# Changing a minibinder against the phage gp6-like head-tail connector protein

The target was the phage gp6-like head-tail connector protein from Bacillales.

Target sequence: MNLDELKARLRISDTTQDEFLKVALDDAIDFVQRTCNRDFLIDGELKLPPAAKSIAALYVSYEMVANPGIKSESIAGMSQTFESGEERDSALLAQLTSAGLRRIRFKSFGG

Starting binder: SNENLSPEVREQLARLERAKALVLKNADKLPKELVEDMLYEIDYDIDLIKKNGGPNSSFLDQLEEVKKKAEKDPKLVEFVEKLMKIIKGEDQ

Predicted structure:
Amino acid sequence: MNLDELKARLRISDTTQDEFLKVALDDAIDFVQRTCNRDFLIDGELKLPPAAKSIAALYVSYEMVANPGIKSESIAGMSQTFESGEERDSALLAQLTSAGLRRIRFKSFGG
Amino acid sequence: SNENLSPEVREQLARLERAKALVLKNADKLPKELVEDMLYEIDYDIDLIKKNGGPNSSFLDQLEEVKKKAEKDPKLVEFVEKLMKIIKGEDQ
């Protein structure tokens, strides 16, 4: 998923937030990769499946709510807030698990 | 590299390509999200086999989960079982 796709999902039409969105998107992709224990690379290119794209966009939307002054039409309907990053991460982890995207980490000695 | 793949691994790639073809052939008869997920996971496993010279059977494991979730839809269960047979080399 790239910045243009993210902006389309969040219904953002201007470029005033692009620097923030680039950083937030990188953080969202890193979270998805670490939580799923997968790089999501095909032929060396990052290619997220649709459910992972939706959850990454949701991650960014939570970052936008925590940052007053950011304009987004998609934020106006949000009713969920989190008191901590751990609570947010747990909710998103549950969604990644429900979508079947998480992989078990292999340990050859800790078995 | 692909040049170092054993005949057994090359056969696994061929099975995954056949499974992909079956999903594409039946795409209009399956839930859209399921088709998208299956195609993605097949491509991901194909790429892993080419990179690493041998697969983890993660798509086969995912099909087991899809079959469990589809237990009330006999046509979907039959389709998933057909895919599983192709991947196992049991599609006589």

All structures and binding effects described here come from prediction, and none was measured.

## E36→I and Y44→W

In the binder's second helix, E36 grazed target P50, while Y44 lay against target R38, F40, L41 and I42 and hydrogen-bonded to D39. Replacing both was predicted to impair binding severely, and no reliable complex emerged. Tryptophan is bulkier than tyrosine and lacks its hydroxyl, but either change could have been responsible.

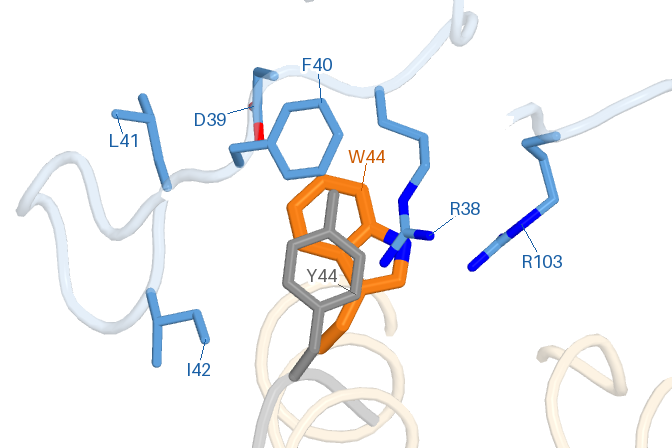
Y44→W beside target R38, D39, F40, L41 and I42, with the old side chain gray, the new one orange and target residues blue. Only one of the repeated predictions is pictured each time, with dashes for its possible hydrogen bonds; the discussion ignores those that don't recur across predictions.

## Y40→K and E81→R

Binder Y40, also in helix 2, rested on target F40, I42, K47 and P49 and hydrogen-bonded to the K47 backbone. Binder E81, in helix 4, had no lasting contact. This candidate was expected to hurt badly and could not be placed with confidence. Trading a ring for a flexible cation on a largely nonpolar patch was the likelier cause.

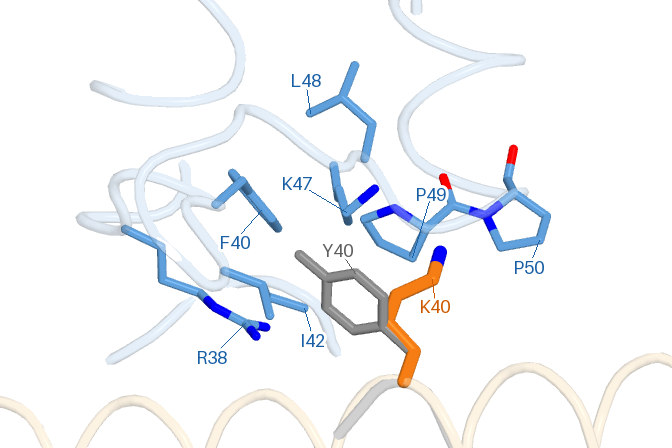
Y40→K laid onto the earlier pose, near target F40, I42, K47 and P49.

## S58→G

Binder S58, in helix 3, only brushed target R103. Glycine was predicted to improve binding, and this candidate became the incumbent. G58 still hardly touched R103, but that arginine exchanged its contacts with binder Q62 for packing against Y44 and a salt bridge with D45. Removing the side chain may have let it settle toward helix 2.

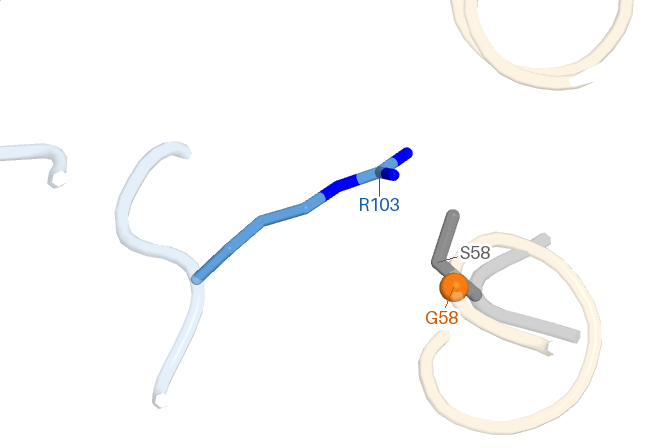
S58→G next to target R103.

## Y40→K and D45→L

Binder Y40 covered the patch around target F40 and P49, and binder D45 now paired with target R103. The two changes were expected to hurt greatly. No dependable pose remained, plausibly because both the aromatic packing and a favorable charge had been removed.

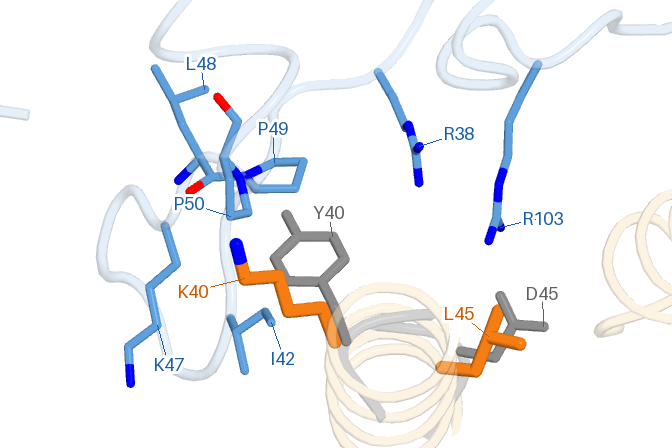
Y40→K and D45→L laid onto the earlier pose, with target I42, K47, P49 and R103.

## E41→P

From within helix 2, binder E41 formed salt bridges with target R38 and R103. Proline was predicted to impair binding sharply, leaving no credible complex. Besides erasing the charge, it removes a backbone hydrogen-bond donor and may have distorted the helix carrying Y40 and Y44.

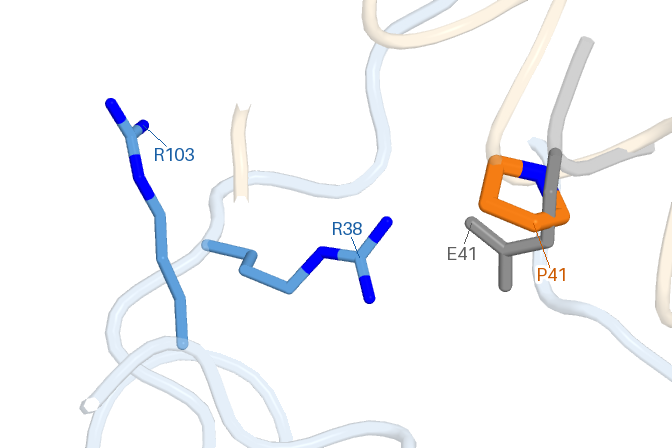
E41→P with target R38 and R103.

## E41→R and K69→R

Binder E41 bridged to the target's arginines, whereas K69 in helix 3 just reached target S98. Heavy damage to binding was predicted for this pair, and its placement was uncertain. Repulsion between the new R41 and target R38 and R103 seemed a better explanation than the conservative change at 69.

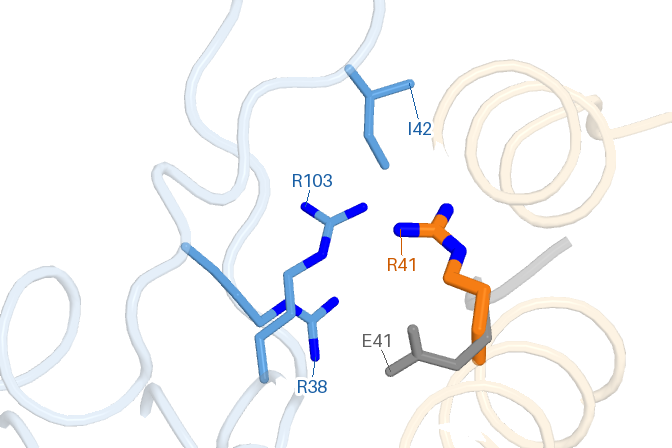
E41→R with target R38, I42 and R103.

## Q62→M

Binder Q62, in helix 3, made only glancing contact with target R38, G100 and R103. Methionine was expected to hurt, so the incumbent stayed. M62 skimmed G100 alone. Binder E36 gained packing on target P50 and binder Y40 on target L48, but binder Y44 lost R103. That loss may have mattered, though the contacts gave no clear explanation.

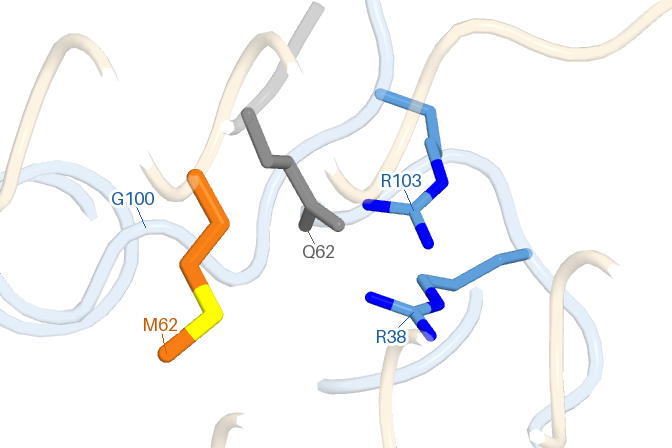
Q62→M near target R38, G100 and R103.

## E41→F and D45→A

Binder E41 and D45 both paired with target R103, and E41 also with R38. Changing them together was predicted to impair binding drastically, with no trustworthy pose. The arginines were probably left without acidic partners, and the rigid ring may also have fitted poorly.

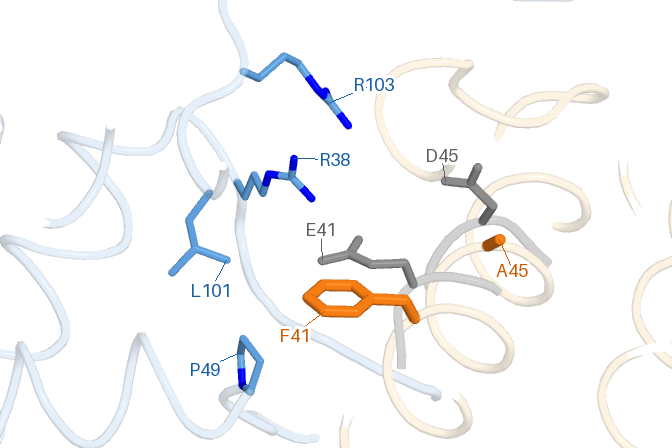
E41→F and D45→A with target R38, L101 and R103.

## N56→E and Q62→M

Binder N56, in the loop before helix 3, lightly touched target R103, while Q62 grazed R38, G100 and R103. This combination was expected to help, and it took over as the incumbent. E56 formed a salt bridge with R103, and M62 brushed target A99 and G100. Binder E33, E36 and D37 gained packing on target P50, while binder D47 lost a hydrogen bond to the target D43 backbone. Since Q62→M alone had been unfavorable, the benefit probably came from E56 and its complementary charge.

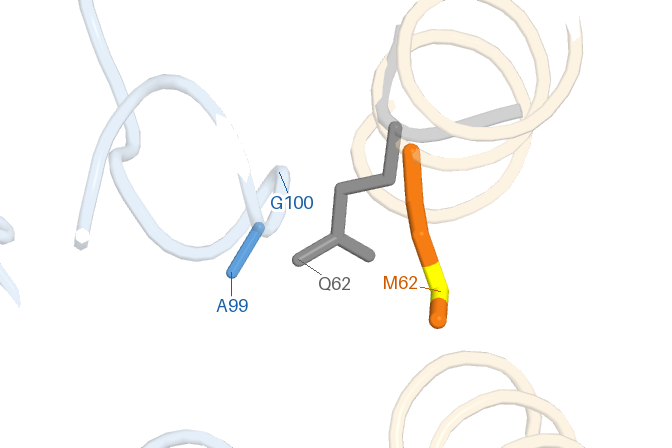
Q62→M near target A99 and G100, with the old binder laid onto the new pose.

## E41→Y and E56→I

Binder E41 and E56 both formed salt bridges with target R103, with E41 also reaching R38. The prediction was that replacing them would hurt considerably. No convincing complex was found, which again suggested that stripping acids from around R103 was costly, although tyrosine's bulk could have contributed.

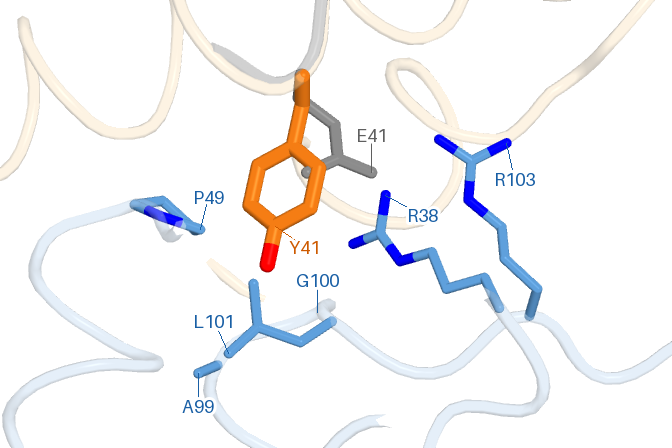
E41→Y laid onto the earlier pose, among target R38, L101 and R103.

## D37→E and E65→Q

Binder D37, in helix 2, touched target P50 and hydrogen-bonded to the A51 backbone. Binder E65, in helix 3, rested on target G100. Predicted binding was essentially unchanged, and the incumbent was kept. Both new residues preserved the old contacts, as might suit such conservative swaps. Added hydrogen bonds from binder Y44 and D47 to the target backbone brought no evident gain.

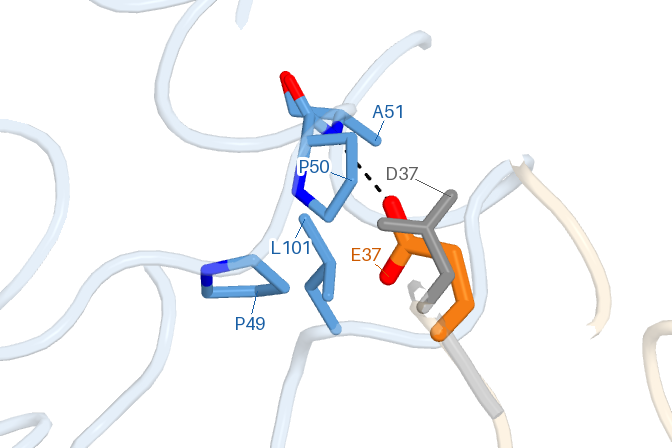
D37→E beside target P49, P50 and A51.

## Y44→R

Binder Y44 nestled against target R38, F40, L41, I42 and R103 and hydrogen-bonded to D39. Arginine was predicted to impair binding profoundly, and the binder had no reliable placement. This single change showed how sensitive the position was, probably because it removed a well-fitted ring and put positive charge near the target's arginines.

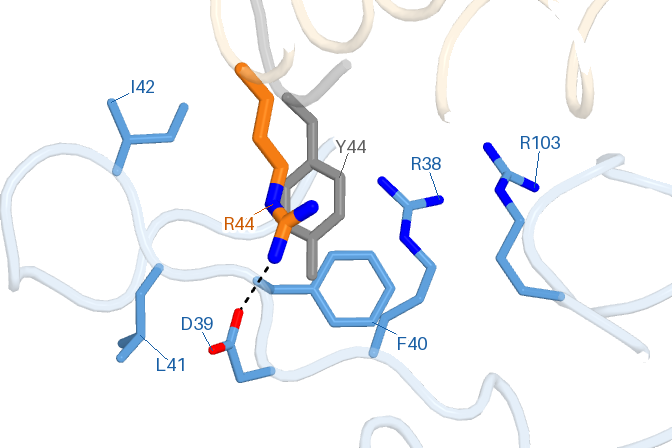
Y44→R with target R38, D39, F40, L41, I42 and R103.

## Y44→W and G58→W

Binder Y44 spanned target R38 through I42 and reached R103, which binder G58 scarcely touched. The tryptophans were expected to hurt substantially. W44 kept most of the packing but lost R103 and the hydrogen bond to D39. W58 pressed on target R38 and R103, and the salt bridges from binder E41 and D45 to R103 disappeared. The added bulk may have crowded that arginine away from its partners.

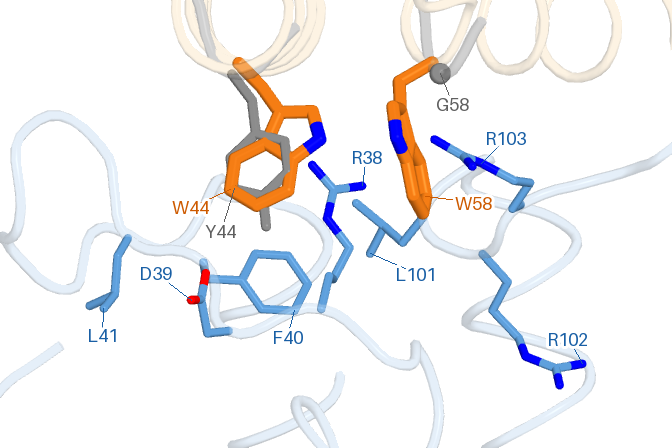
Y44→W and G58→W with target R38, D39, F40, L41 and R103.

## E41→I and E65→Q

Binder E41 still paired with target R38 and R103, and binder E65 lay on G100. Together the changes were predicted to improve binding, giving a new incumbent.

The pose shifted. I41 packed on target L101, while Q65 contacted T97, G100, R102 and I104 and hydrogen-bonded to the backbone of L101 and R102. Binder E33 and D37 gained target A51, and D37 left P50. Binder Y44 released target L41 and I42 but bonded to the D39 backbone. A neutral amide can both donate and accept hydrogen bonds, which may suit this target loop. However, E65→Q had brought no gain alongside D37→E, so neither change could take sole credit.

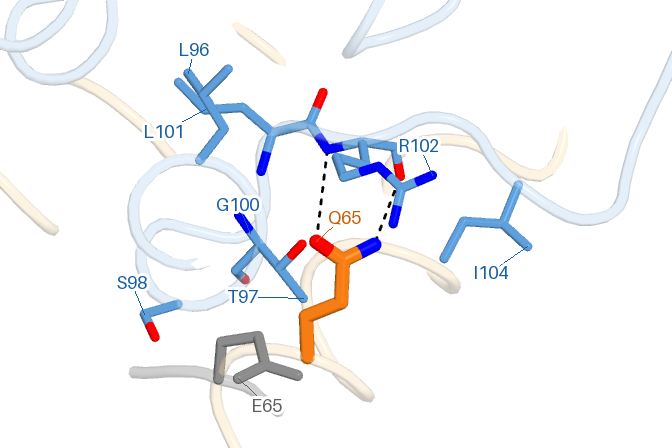
E65→Q with target T97, G100, L101, R102 and I104.

## I41→E and P55→Q

Binder I41 sat on target L101, and the binder's loop residue P55 on target F109. This candidate was expected neither to help nor to hurt, and the incumbent remained. The pose moved again: E41 regained R38 and R103, and binder Y44 recovered target L41 and I42. Q55 made no stable contact, and binder D61 lost its hydrogen bond to the target I104 backbone. Gains and losses may have balanced, suggesting that position 41 could use either charge pairing or compact nonpolar packing.

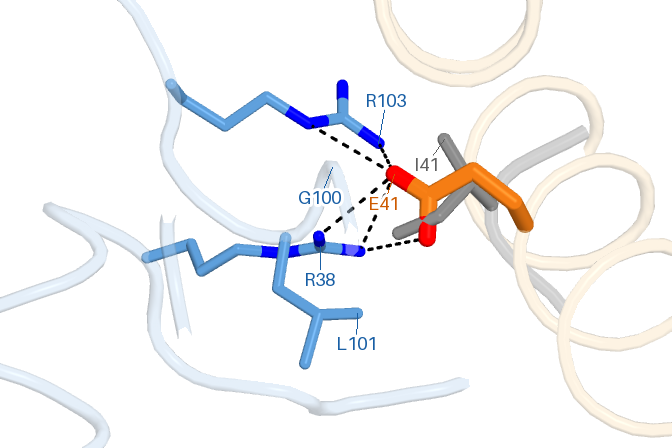
I41→E with target R38, L101 and R103.

## E36→R and V66→K

Binder E36 leaned on target P50, and V66 in helix 3 skimmed target S98, A99 and G100. A large loss of binding was predicted. R36 kept P50 and K66 packed on A99, but binder Q65 lost its hold on target R102, and binder E33 lost A51. Added positive charge may have been unwelcome on this arginine-rich surface, or the long lysine may have disturbed neighboring Q65.

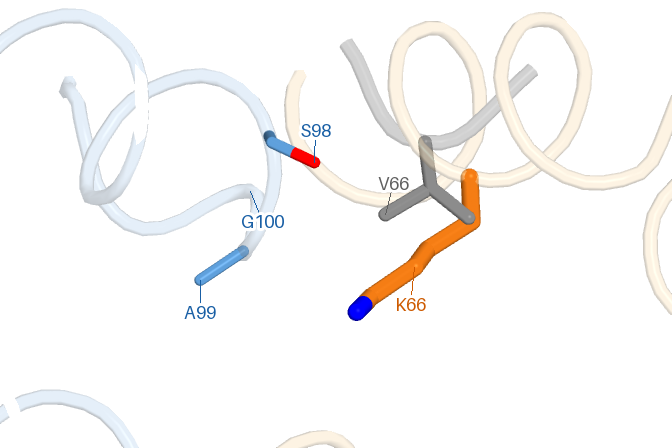
V66→K near target S98, A99 and G100.

## G54→V

Binder G54, in the loop before helix 3, had no persistent contact with the target. Valine was predicted to leave binding much as it was, and it was not adopted. V54 found no steady partner either, which probably explained the indifference.

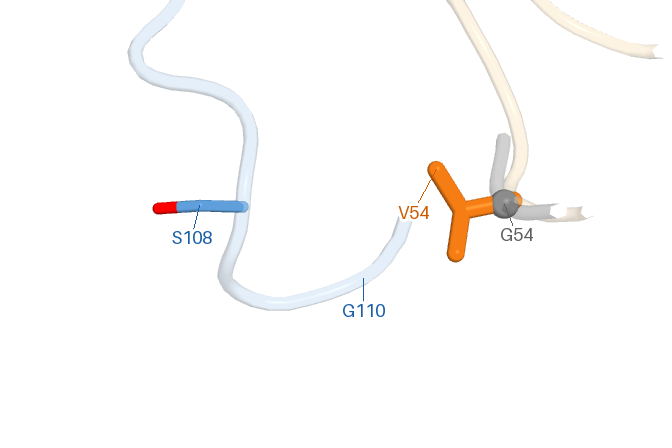
G54→V with target S108 and G110.

## The final design and what the target wants

The best design carried E41→I, N56→E, S58→G, Q62→M and E65→Q. It was predicted to bind far better than the starting binder, with a confidently modelled interface.

Final binder: SNENLSPEVREQLARLERAKALVLKNADKLPKELVEDMLYIIDYDIDLIKKNGGPESGFLDMLEQVKKKAEKDPKLVEFVEKLMKIIKGEDQ

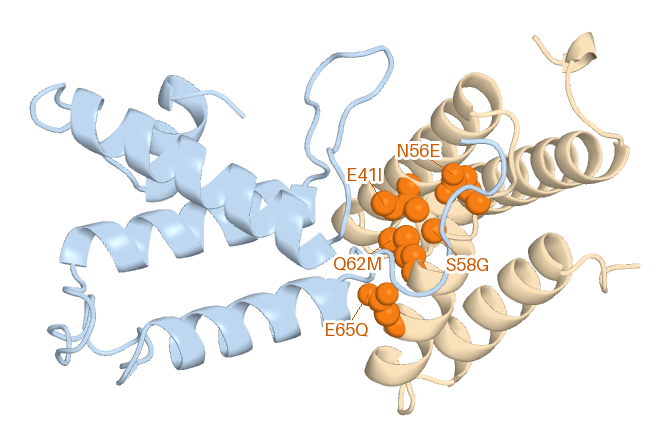
The final complex, with the target pale blue, the binder pale orange and the side chains that differ from the start as orange spheres.

The predictions favored tyrosines at binder positions 40 and 44, combining ring packing with hydrogen bonds along target R38 to P49. Every candidate that replaced either fared much worse, though only Y44→R was tested alone. Nearby, binder E33, E36 and D37 covered target P50 and A51.

Around target R103, they favored an acid at binder 56 and a minimal side chain at 58. Position 41 accommodated glutamate facing the arginines or, with Q65 present, isoleucine against target L101.

Along helix 3, the favored design placed Q65 against the backbone of target L101 and R102, with binder D61 and E64 forming salt bridges to target R105. Those acids were never varied, and M62 showed no benefit of its own.

The predictions argued against proline in helix 2. Largely from paired changes, they also discouraged new positive charge at the interface, large rings at 41 or 58, and removing several acidic partners of R103 at once.